# Nanobody variants against a DUF2336 domain-containing protein from Enterobacterales

Target sequence: MDTTIASPLLIDQNLPLDKLLRSASAADLAALADIITDTGRGRVSLADATKKIILQKKRQNSLYTIAPVLSAEICAFGGNTVMNVFRQKKSLAYSVVALDVAKRLGAKVGKAAEIVEIEREIIKKILTNSLKNIKEDEVGALLDINKLNVDREQVNRLLRQGKTEDAASLLIHSCGPYAVSRMLNASQPTALNMVVKAGLPVFGKAIASRAPVLLNPVTAVISTAWMTYELSGPAYRVTVPAVIRVASIRLANIQLQTDQFRSELTKCL

Starting nanobody, numbered sequentially along the chain: QVQLVESGGGLVQAEGSLRLSCLVSGDLFGISTLGWYRQAPGKQREFVARITSGGTTEYADSVRGRFTISKDNSKKTLYLQMGSLQPEDTAVYYCRLLLWNIYWGQGTQVTVSS

In silico complex, binder last:
């Protein structure tokens, strides 16, 4: 038995959604609230009282206090059945919602897959679809902007060969699924619309606020793919962005716990 | 810089036993979920067993009671003790490390003769 004082740190990659969301950043929860409430406008499947609570907690920067409410709404939007909303049944477990999304995207996920694996395959599939129309100079710009250490010629060779899924896998492996999830979240139409509406001061004008999209060509291609995505219907326009946001939150949580683990190792050394 | 290297595969008679090892380089061993998967010819890779960083284990129904997953944090080595082997267990066995990325070993062949 190791007699060295060691951190009791455990990383639970399978945190239930409500516990995961309680640990999420205010910015991530605000983005998730915007997805759920259609930027405050509401949705047919979202009760008005629930929308008001979410918007109140968003204004108060206290969305973490209603993590179970956010979790329940994500799970209620999930699946392909409006009946869950109208029958007053409990929503599906989040893993079932995530599996349904993966299946509809055509992602291959094993029966015993953990939630983080399901979320990773969803990210991979969306990235694959987005890369189908990317140009070689856009790949170069993406790698440069994100300071990614990946063999650019290998990526371009795979894309020229039509091996787009292999290229996506290489990018995810080289960049990490967290970085890819952030790029996908930043390119969602809701997120892009918020940047344009806010009038970011990059060039001091509303038109200039679209410059971050131009500086990240993969974000531009992914934004176009979001607008033309075949997973249609109100539930899936909410569910897919929500699942990708949740995936990013989970990966950030894992990264934070990993950094804490490494910090504790340094103290013992 | 995570690398996984499997060893211990080979040919064994039915009802025999075999112990697979997976040496993991890098600093992620102790905080990751580790597992074994297998792929028979012409089939999809399938889950065999996994062990969380805290030691909780899970097994596929087809191997429960016959296989035991374990790890040694000091040696950064994952083990799979396989008992009561049957020809259906013939496959390439892969070691996997799961955290924010998924890392796979190159695999080791297990062949169970009747």
């Amino acid at each position: 038995m190791d007699t060295t004082i060691a951190s009791p740190l455990l990383i639970d990659q399978n945190l239930p959604l409500d516990k995961l969301l309680r640990s999420a950043s205010a910015a991530d929860l605000a983005a998730l609230a915007d997805i759920i409430t259609d930027t405050g406008r509401g949705r047919v499947s979202l009760a008005d009282a629930t929308k008001k609570i979410i918007l109140q907690k968003k204004r108060q920067n206290s969305l973490y206090t209603i993590a179970p409410v956010l979790s329940a709404e994500i799970c209620a939007f999930g699946g392909n059945t409006v009946m869950n909303v109208f029958r007053q049944k409990k929503s599906l477990a989040y893993s079932v919602v995530a599996l349904d999304v993966a299946k509809r995207l055509g992602a291959k996920v094993g029966k015993a897959a953990e939630i983080v694996e399901i979320e990773r395959e969803i990210i991979k599939k969306i990235l694959t679809n987005s890369l189908k129309n990317i140009k070689e100079d856009e790949v170069g710009a993406l790698l440069d902007i994100n300071k990614l250490n990946v063999d650019r010629e290998q990526v371009n060779r795979l894309l020229r060969q039509g091996k787009t899924e292999d290229a996506a896998s290489l990018l995810i492996h080289s960049c990490g699924p967290y970085a890819v999830s952030r790029m996908l979240n930043a390119s969602q139409p809701t997120a892009l619309n918020m940047v344009v509406k806010a009038g970011l001061p990059v060039f001091g004008k509303a038109i200039a606020s679209r410059a971050p999209v131009l500086l990240n060509p993969v974000t531009a291609v992914i934004s176009t793919a979001w607008m033309t995505y075949e997973l249609s219907g109100p539930a899936y326009r909410v569910t897919v962005p929500a699942v990708i946001r949740v995936a990013s939150i989970r990966l950030a949580n894992i990264q934070l716990q990993t950094d804490q683990f490494r910090s504790e190792l340094t103290k013992c050394l | 810089q995570v690398q996984l290297v499997e060893s211990g595969g080979g040919l064994v008679q039915a009802e025999g036993s075999l112990r697979l090892s997976c040496l993991v380089s890098g600093d992620l061993f102790g905080i990751s979920t580790l597992g074994w998967y297998r792929q028979a010819p012409g089939k999809q890779r399938e889950f065999v067993a996994r062990i969380t960083s805290g030691g909780t284990t899970e097994y596929a129904d087809s191997v429960r009671g016959r296989f035991t997953i374990s790890k040694d944090n000091s040696k950064k080595t994952l083990y799979l003790q396989m008992g009561s082997l049957q020809p259906e267990d013939t496959a390439v066995y892969y070691c996997r490390l799961l955290l924010w990325n998924i890392y796979w070993g190159q695999g080791t062949q297990v062949t169970v003769s009747s």

Every structure and outcome here comes from computational prediction, and none has been measured at the bench.

## N101R

With N101R, predicted binding weakens. The edit replaces a neutral amide in the binder's CDR3 with a long, positive side chain. Neither version settles reliably on the target, so contacts cannot explain the loss.

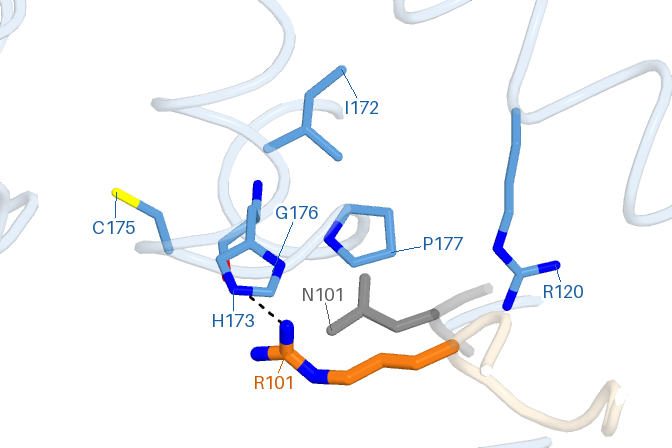
N101R near target Arg120, His173 and Pro177, with the old side chain in gray, the new one in orange and target residues in blue. Throughout, dashed lines are the polar contacts of just the one model drawn; a bond that most other predictions lack is treated as absent in the text.

## N101T

The modelled interaction of the N101T variant loses strength against the parent sequence. Threonine keeps this CDR3 position polar but adds a branch near the backbone. The binder's placement stays uncertain, leaving the cause open.

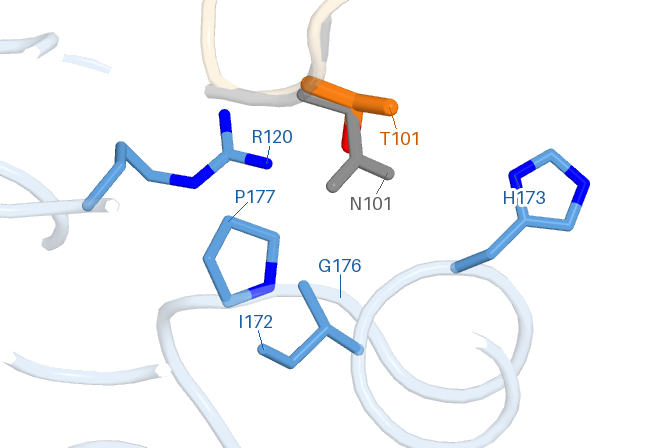
N101T with target Arg120, His173 and Pro177.

## D27Q

The predicted effect of D27Q is that binding gets weaker. The binder's CDR1 loses a negative charge, but without a dependable bound structure the decline cannot be traced to any contact.

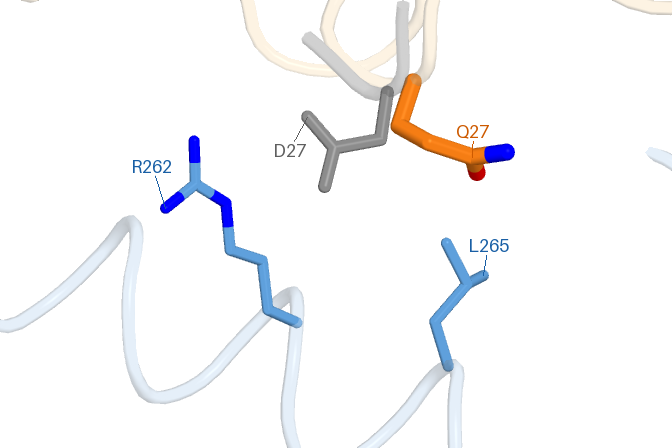
D27Q with target Arg262 and Leu265.

## D27E

Following D27E, predicted binding is reduced, and the complex remains ill-defined. Glutamate keeps the charge and, like glutamine, is longer than aspartate, so length may matter at binder position 27. The starting design remains the parent sequence.

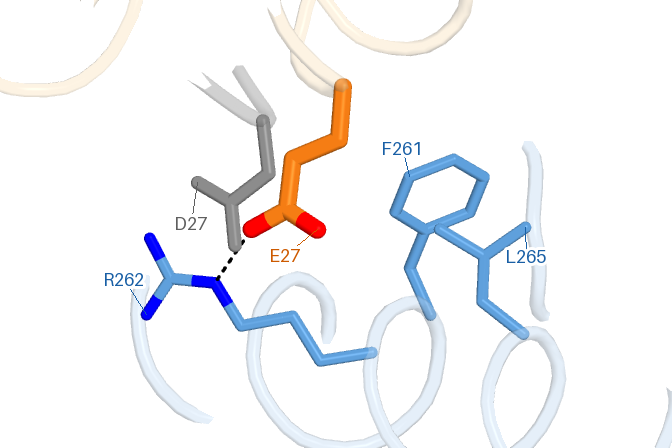
D27E with target Phe261, Arg262 and Leu265.

## T52R

Relative to the parent sequence, T52R is predicted to bind far better. With Thr52 in CDR2 the binder has no clear placement; with Arg52 it docks and forms a salt bridge to Glu114 in a target loop. Binder Arg50 pairs with the same glutamate, and together the arginines plausibly anchor the complex. T52R is carried forward.

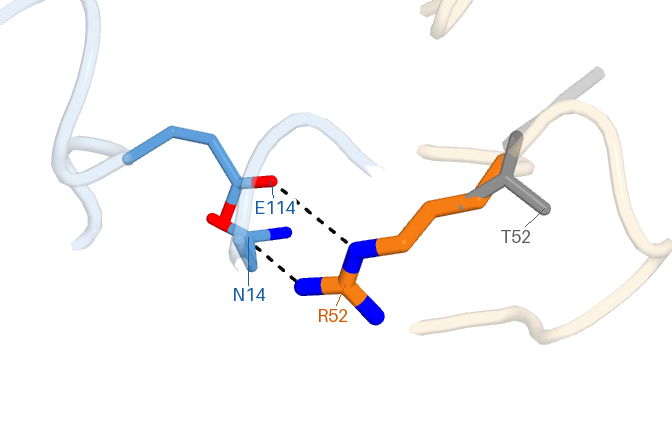
T52R with target Asn14 and Glu114.

## W100F

With W100F, predicted binding holds about steady. Binder Trp100, in CDR3, rests against target Pro177, Ile254 and Thr258, and phenylalanine trades Thr258 for Leu251. Elsewhere, binder Asn101 loses its hydrogen bond to target Arg120, while binder Glu58 no longer sits near the like-charged target Glu114. These changes may offset one another, and Trp100 stays.

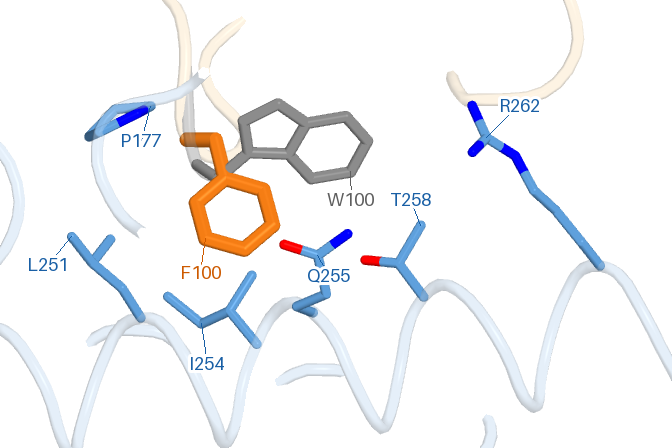
W100F with target Pro177, Leu251, Ile254 and Thr258.

## S53N

The modelled interaction of the S53N variant roughly keeps the strength of the parent sequence. Serine and asparagine at this CDR2 position both hydrogen-bond to the backbone of target Ile11. Asparagine also touches target Leu10, to no evident benefit, and is not adopted.

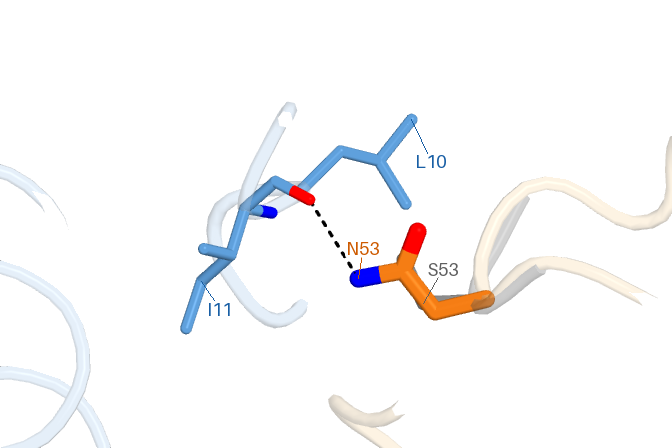
S53N with target Leu10 and Ile11.

## R50Q

The expected effect of R50Q is that binding gets much weaker. Binder Arg50, in CDR2, lies along target Glu114, forms a salt bridge with it and hydrogen-bonds to the backbone of target Ala112. With the shorter, neutral glutamine, the binder has no reliable placement. Its Arg52 apparently cannot hold this loop alone.

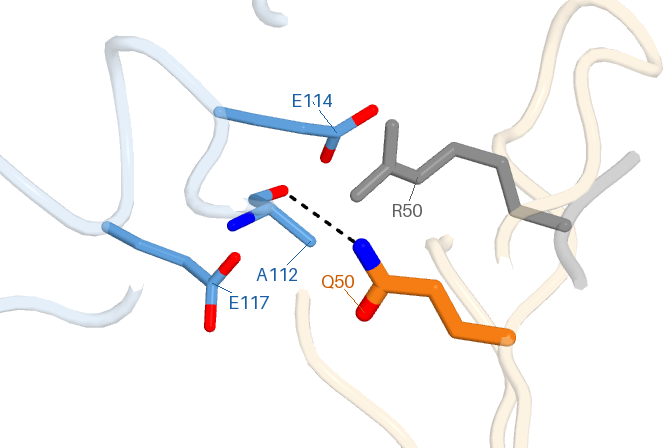
R50Q with target Ala112, Glu114 and Glu117.

## L99P

Following L99P, predicted binding is sharply reduced. Binder Leu99, in CDR3, nestles against target Ile11, Gln13 and Ile254, whereas the proline variant has no well-defined bound structure. Proline shortens the side chain and restricts the backbone, and either could disturb the fit.

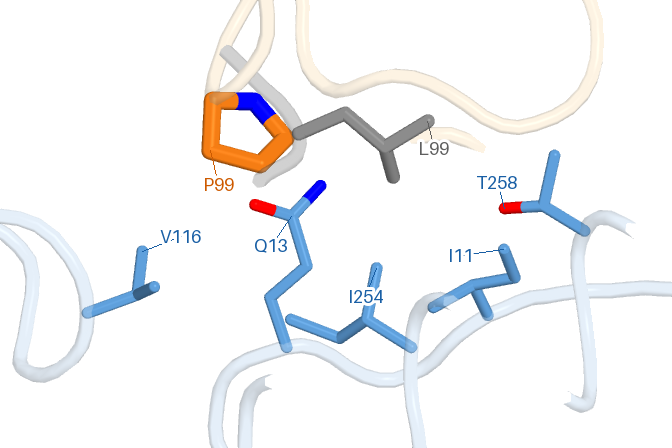
L99P laid onto the earlier design's pose, with target Ile11, Gln13 and Ile254.

## G30R

Relative to the parent sequence, G30R is predicted to bind better. Gly30 in the binder's CDR1 makes no consistent contact, while arginine lies against Phe261 on a target helix. Its long side chain suits an aromatic surface, which may account for the gain. The parent sequence becomes G30R/T52R.

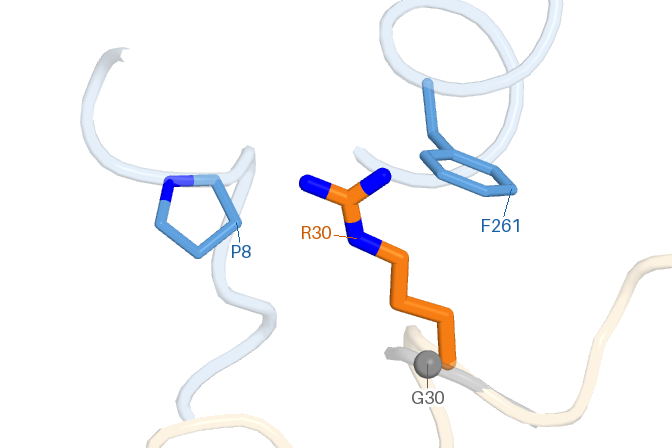
G30R with target Pro8 and Phe261.

## L99S

With L99S, predicted binding weakens. Binder Leu99 sits against target Ile11 and Ile254, but serine only grazes target Gln13 and Val116. A small polar group seems unable to replace that hydrophobic packing.

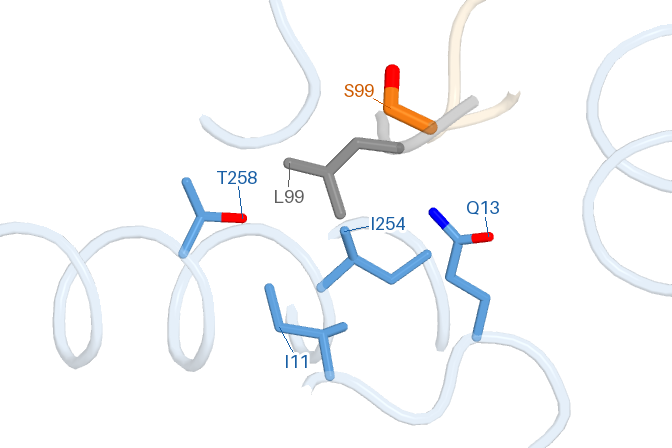
L99S with target Ile11, Gln13, Ile254 and Thr258.

## L98N

The modelled interaction of the L98N variant loses considerable strength against the parent sequence. This CDR3 position keeps its backbone hydrogen bond to target Gln13 but gives up leucine's packing against target Glu114, Val116 and Glu117. Asparagine hydrogen-bonds to target Arg120, and binder Asp27 now touches target Arg262, yet these gains apparently fall well short of replacing the close nonpolar fit.

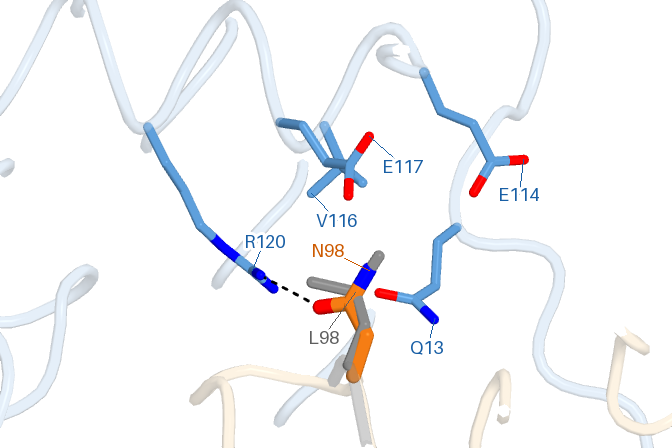
L98N with target Gln13, Glu114, Val116, Glu117 and Arg120.

## L99Y

The predicted effect of L99Y is that binding gets neither stronger nor weaker. Tyrosine gives up leucine's contact with target Ile11, keeps Ile254, and both touches and hydrogen-bonds to Thr258.

The surroundings also shift. Binder Ile31 gains a backbone hydrogen bond to target Gln13 as binder Thr33 loses its own bond to that residue, and binder Trp100 reaches target Ile172 and Gly176. Binder Glu58 and Leu98 both part from target Glu114. Taken with proline and serine, this suggests that position 99 needs enough bulk to reach target Ile254. Leu99 stays.

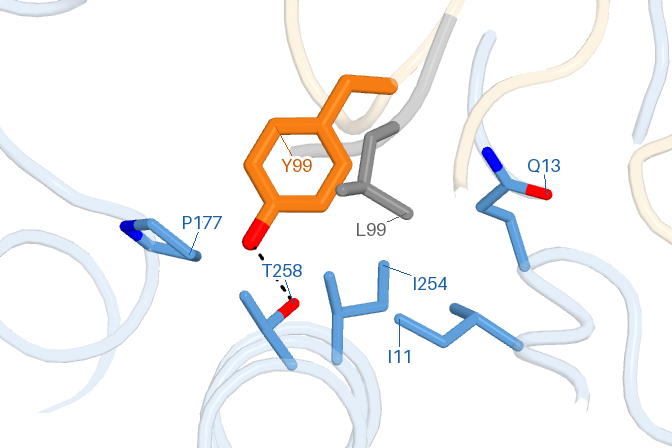
L99Y with target Ile11, Ile254 and Thr258.

## S32L

Following S32L, predicted binding is greatly reduced. Binder Ser32, in CDR1, only brushes target Gln13, yet with leucine the complex is no longer reliably defined. So slight a contact does not explain the loss, though leucine may crowd the site or reshape the loop.

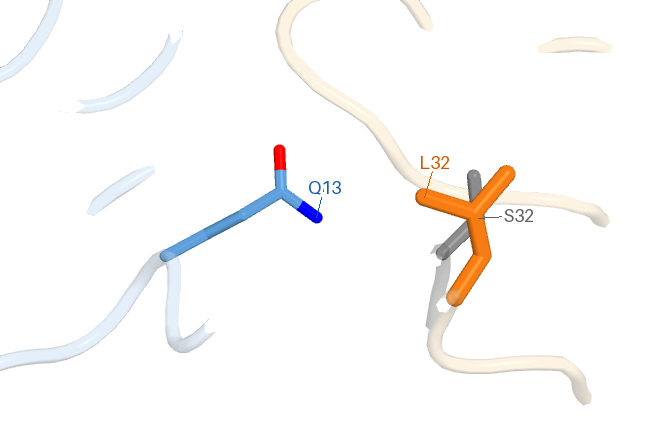
S32L with target Gln13.

## T33P

Relative to the parent sequence, T33P is expected to bind far worse. Binder Thr33, in CDR1, hydrogen-bonds to target Gln13, while the proline variant finds no clear placement. L99Y loses the same bond at no net cost, so backbone distortion by proline may be the larger problem.

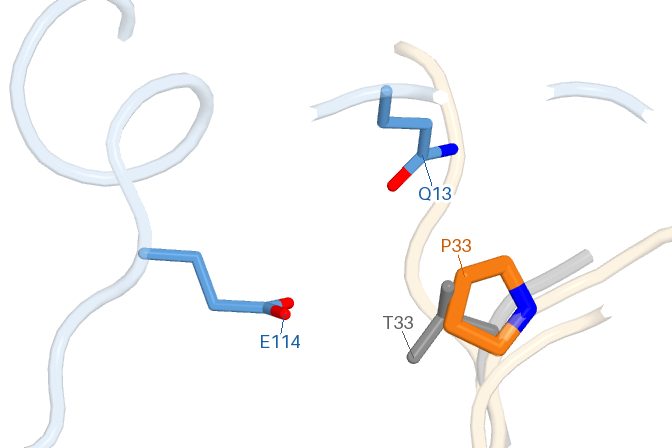
T33P with target Gln13 and Glu114.

## W100A

With W100A, predicted binding improves. In the parent sequence, binder Trp100 touches target Pro177 and Ile254, and its backbone hydrogen-bonds to target Arg120. Alanine keeps only Ile254 of these, and its backbone bonds to target Gln13 instead. Binder Thr33 loses its bond to target Gln13, and binder Glu58 and Leu98 part from target Glu114.

Removing the ring may let CDR3 settle differently, which phenylalanine may be too bulky to allow. Relief of the repulsion from binder Glu58 could help, but it also occurs in W100F and L99Y without a net gain. W100A is carried forward.

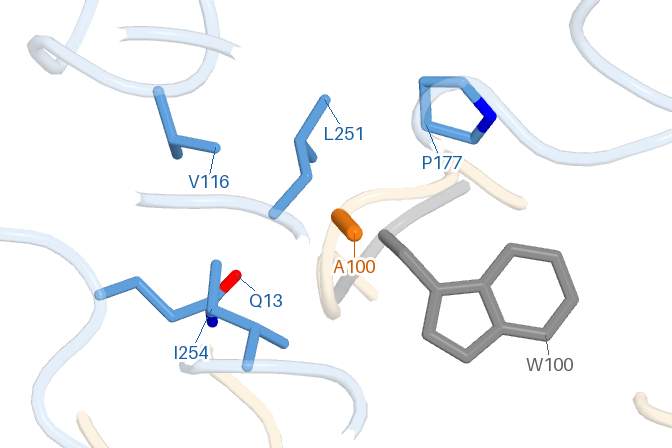
W100A with target Gln13, Pro177 and Ile254.

## G30R/T52R/W100A

The best design overall is G30R/T52R/W100A, which has a confidently modelled interface and is predicted to bind far better than the starting nanobody.

Final sequence: QVQLVESGGGLVQAEGSLRLSCLVSGDLFRISTLGWYRQAPGKQREFVARIRSGGTTEYADSVRGRFTISKDNSKKTLYLQMGSLQPEDTAVYYCRLLLANIYWGQGTQVTVSS

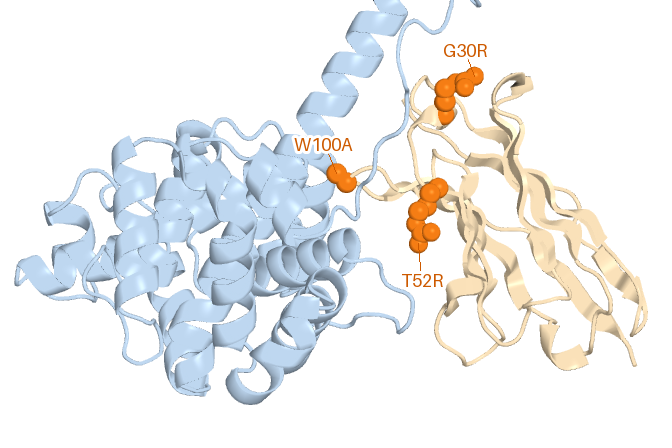
The final complex, with the target in pale blue, the binder in pale orange and the G30R/T52R/W100A side chains as orange spheres.

## What this target wants from a binder

The predictions favor positive charge at target Glu114, supplied by binder Arg50 and Arg52. In the final model, binder Arg96 also pairs with target Glu117, and binder Asp27 with target Arg262.

They also favor substantial, largely nonpolar side chains in CDR3: Leu98 against target Val116 and Glu117, and Leu99 against target Ile11 and Ile254, with tyrosine an equal alternative at 99. Binder position 100 does best with the small alanine, whose backbone joins that of Leu98 in bonding to target Gln13.

Arginine is preferred to glycine at binder position 30, although in the final model the contact with target Phe261 comes from binder Ile31. Serine or asparagine at binder position 53 suits the backbone of target Ile11. Binder Asn101 hydrogen-bonds to target Arg120 and the His173 backbone, but alternatives here and at position 27 are tested only before the binder has a defined placement.

The predictions argue against removing the charge of binder Arg50, putting small polar residues at 98 or 99, enlarging Ser32 to leucine, and placing proline at 33 or 99.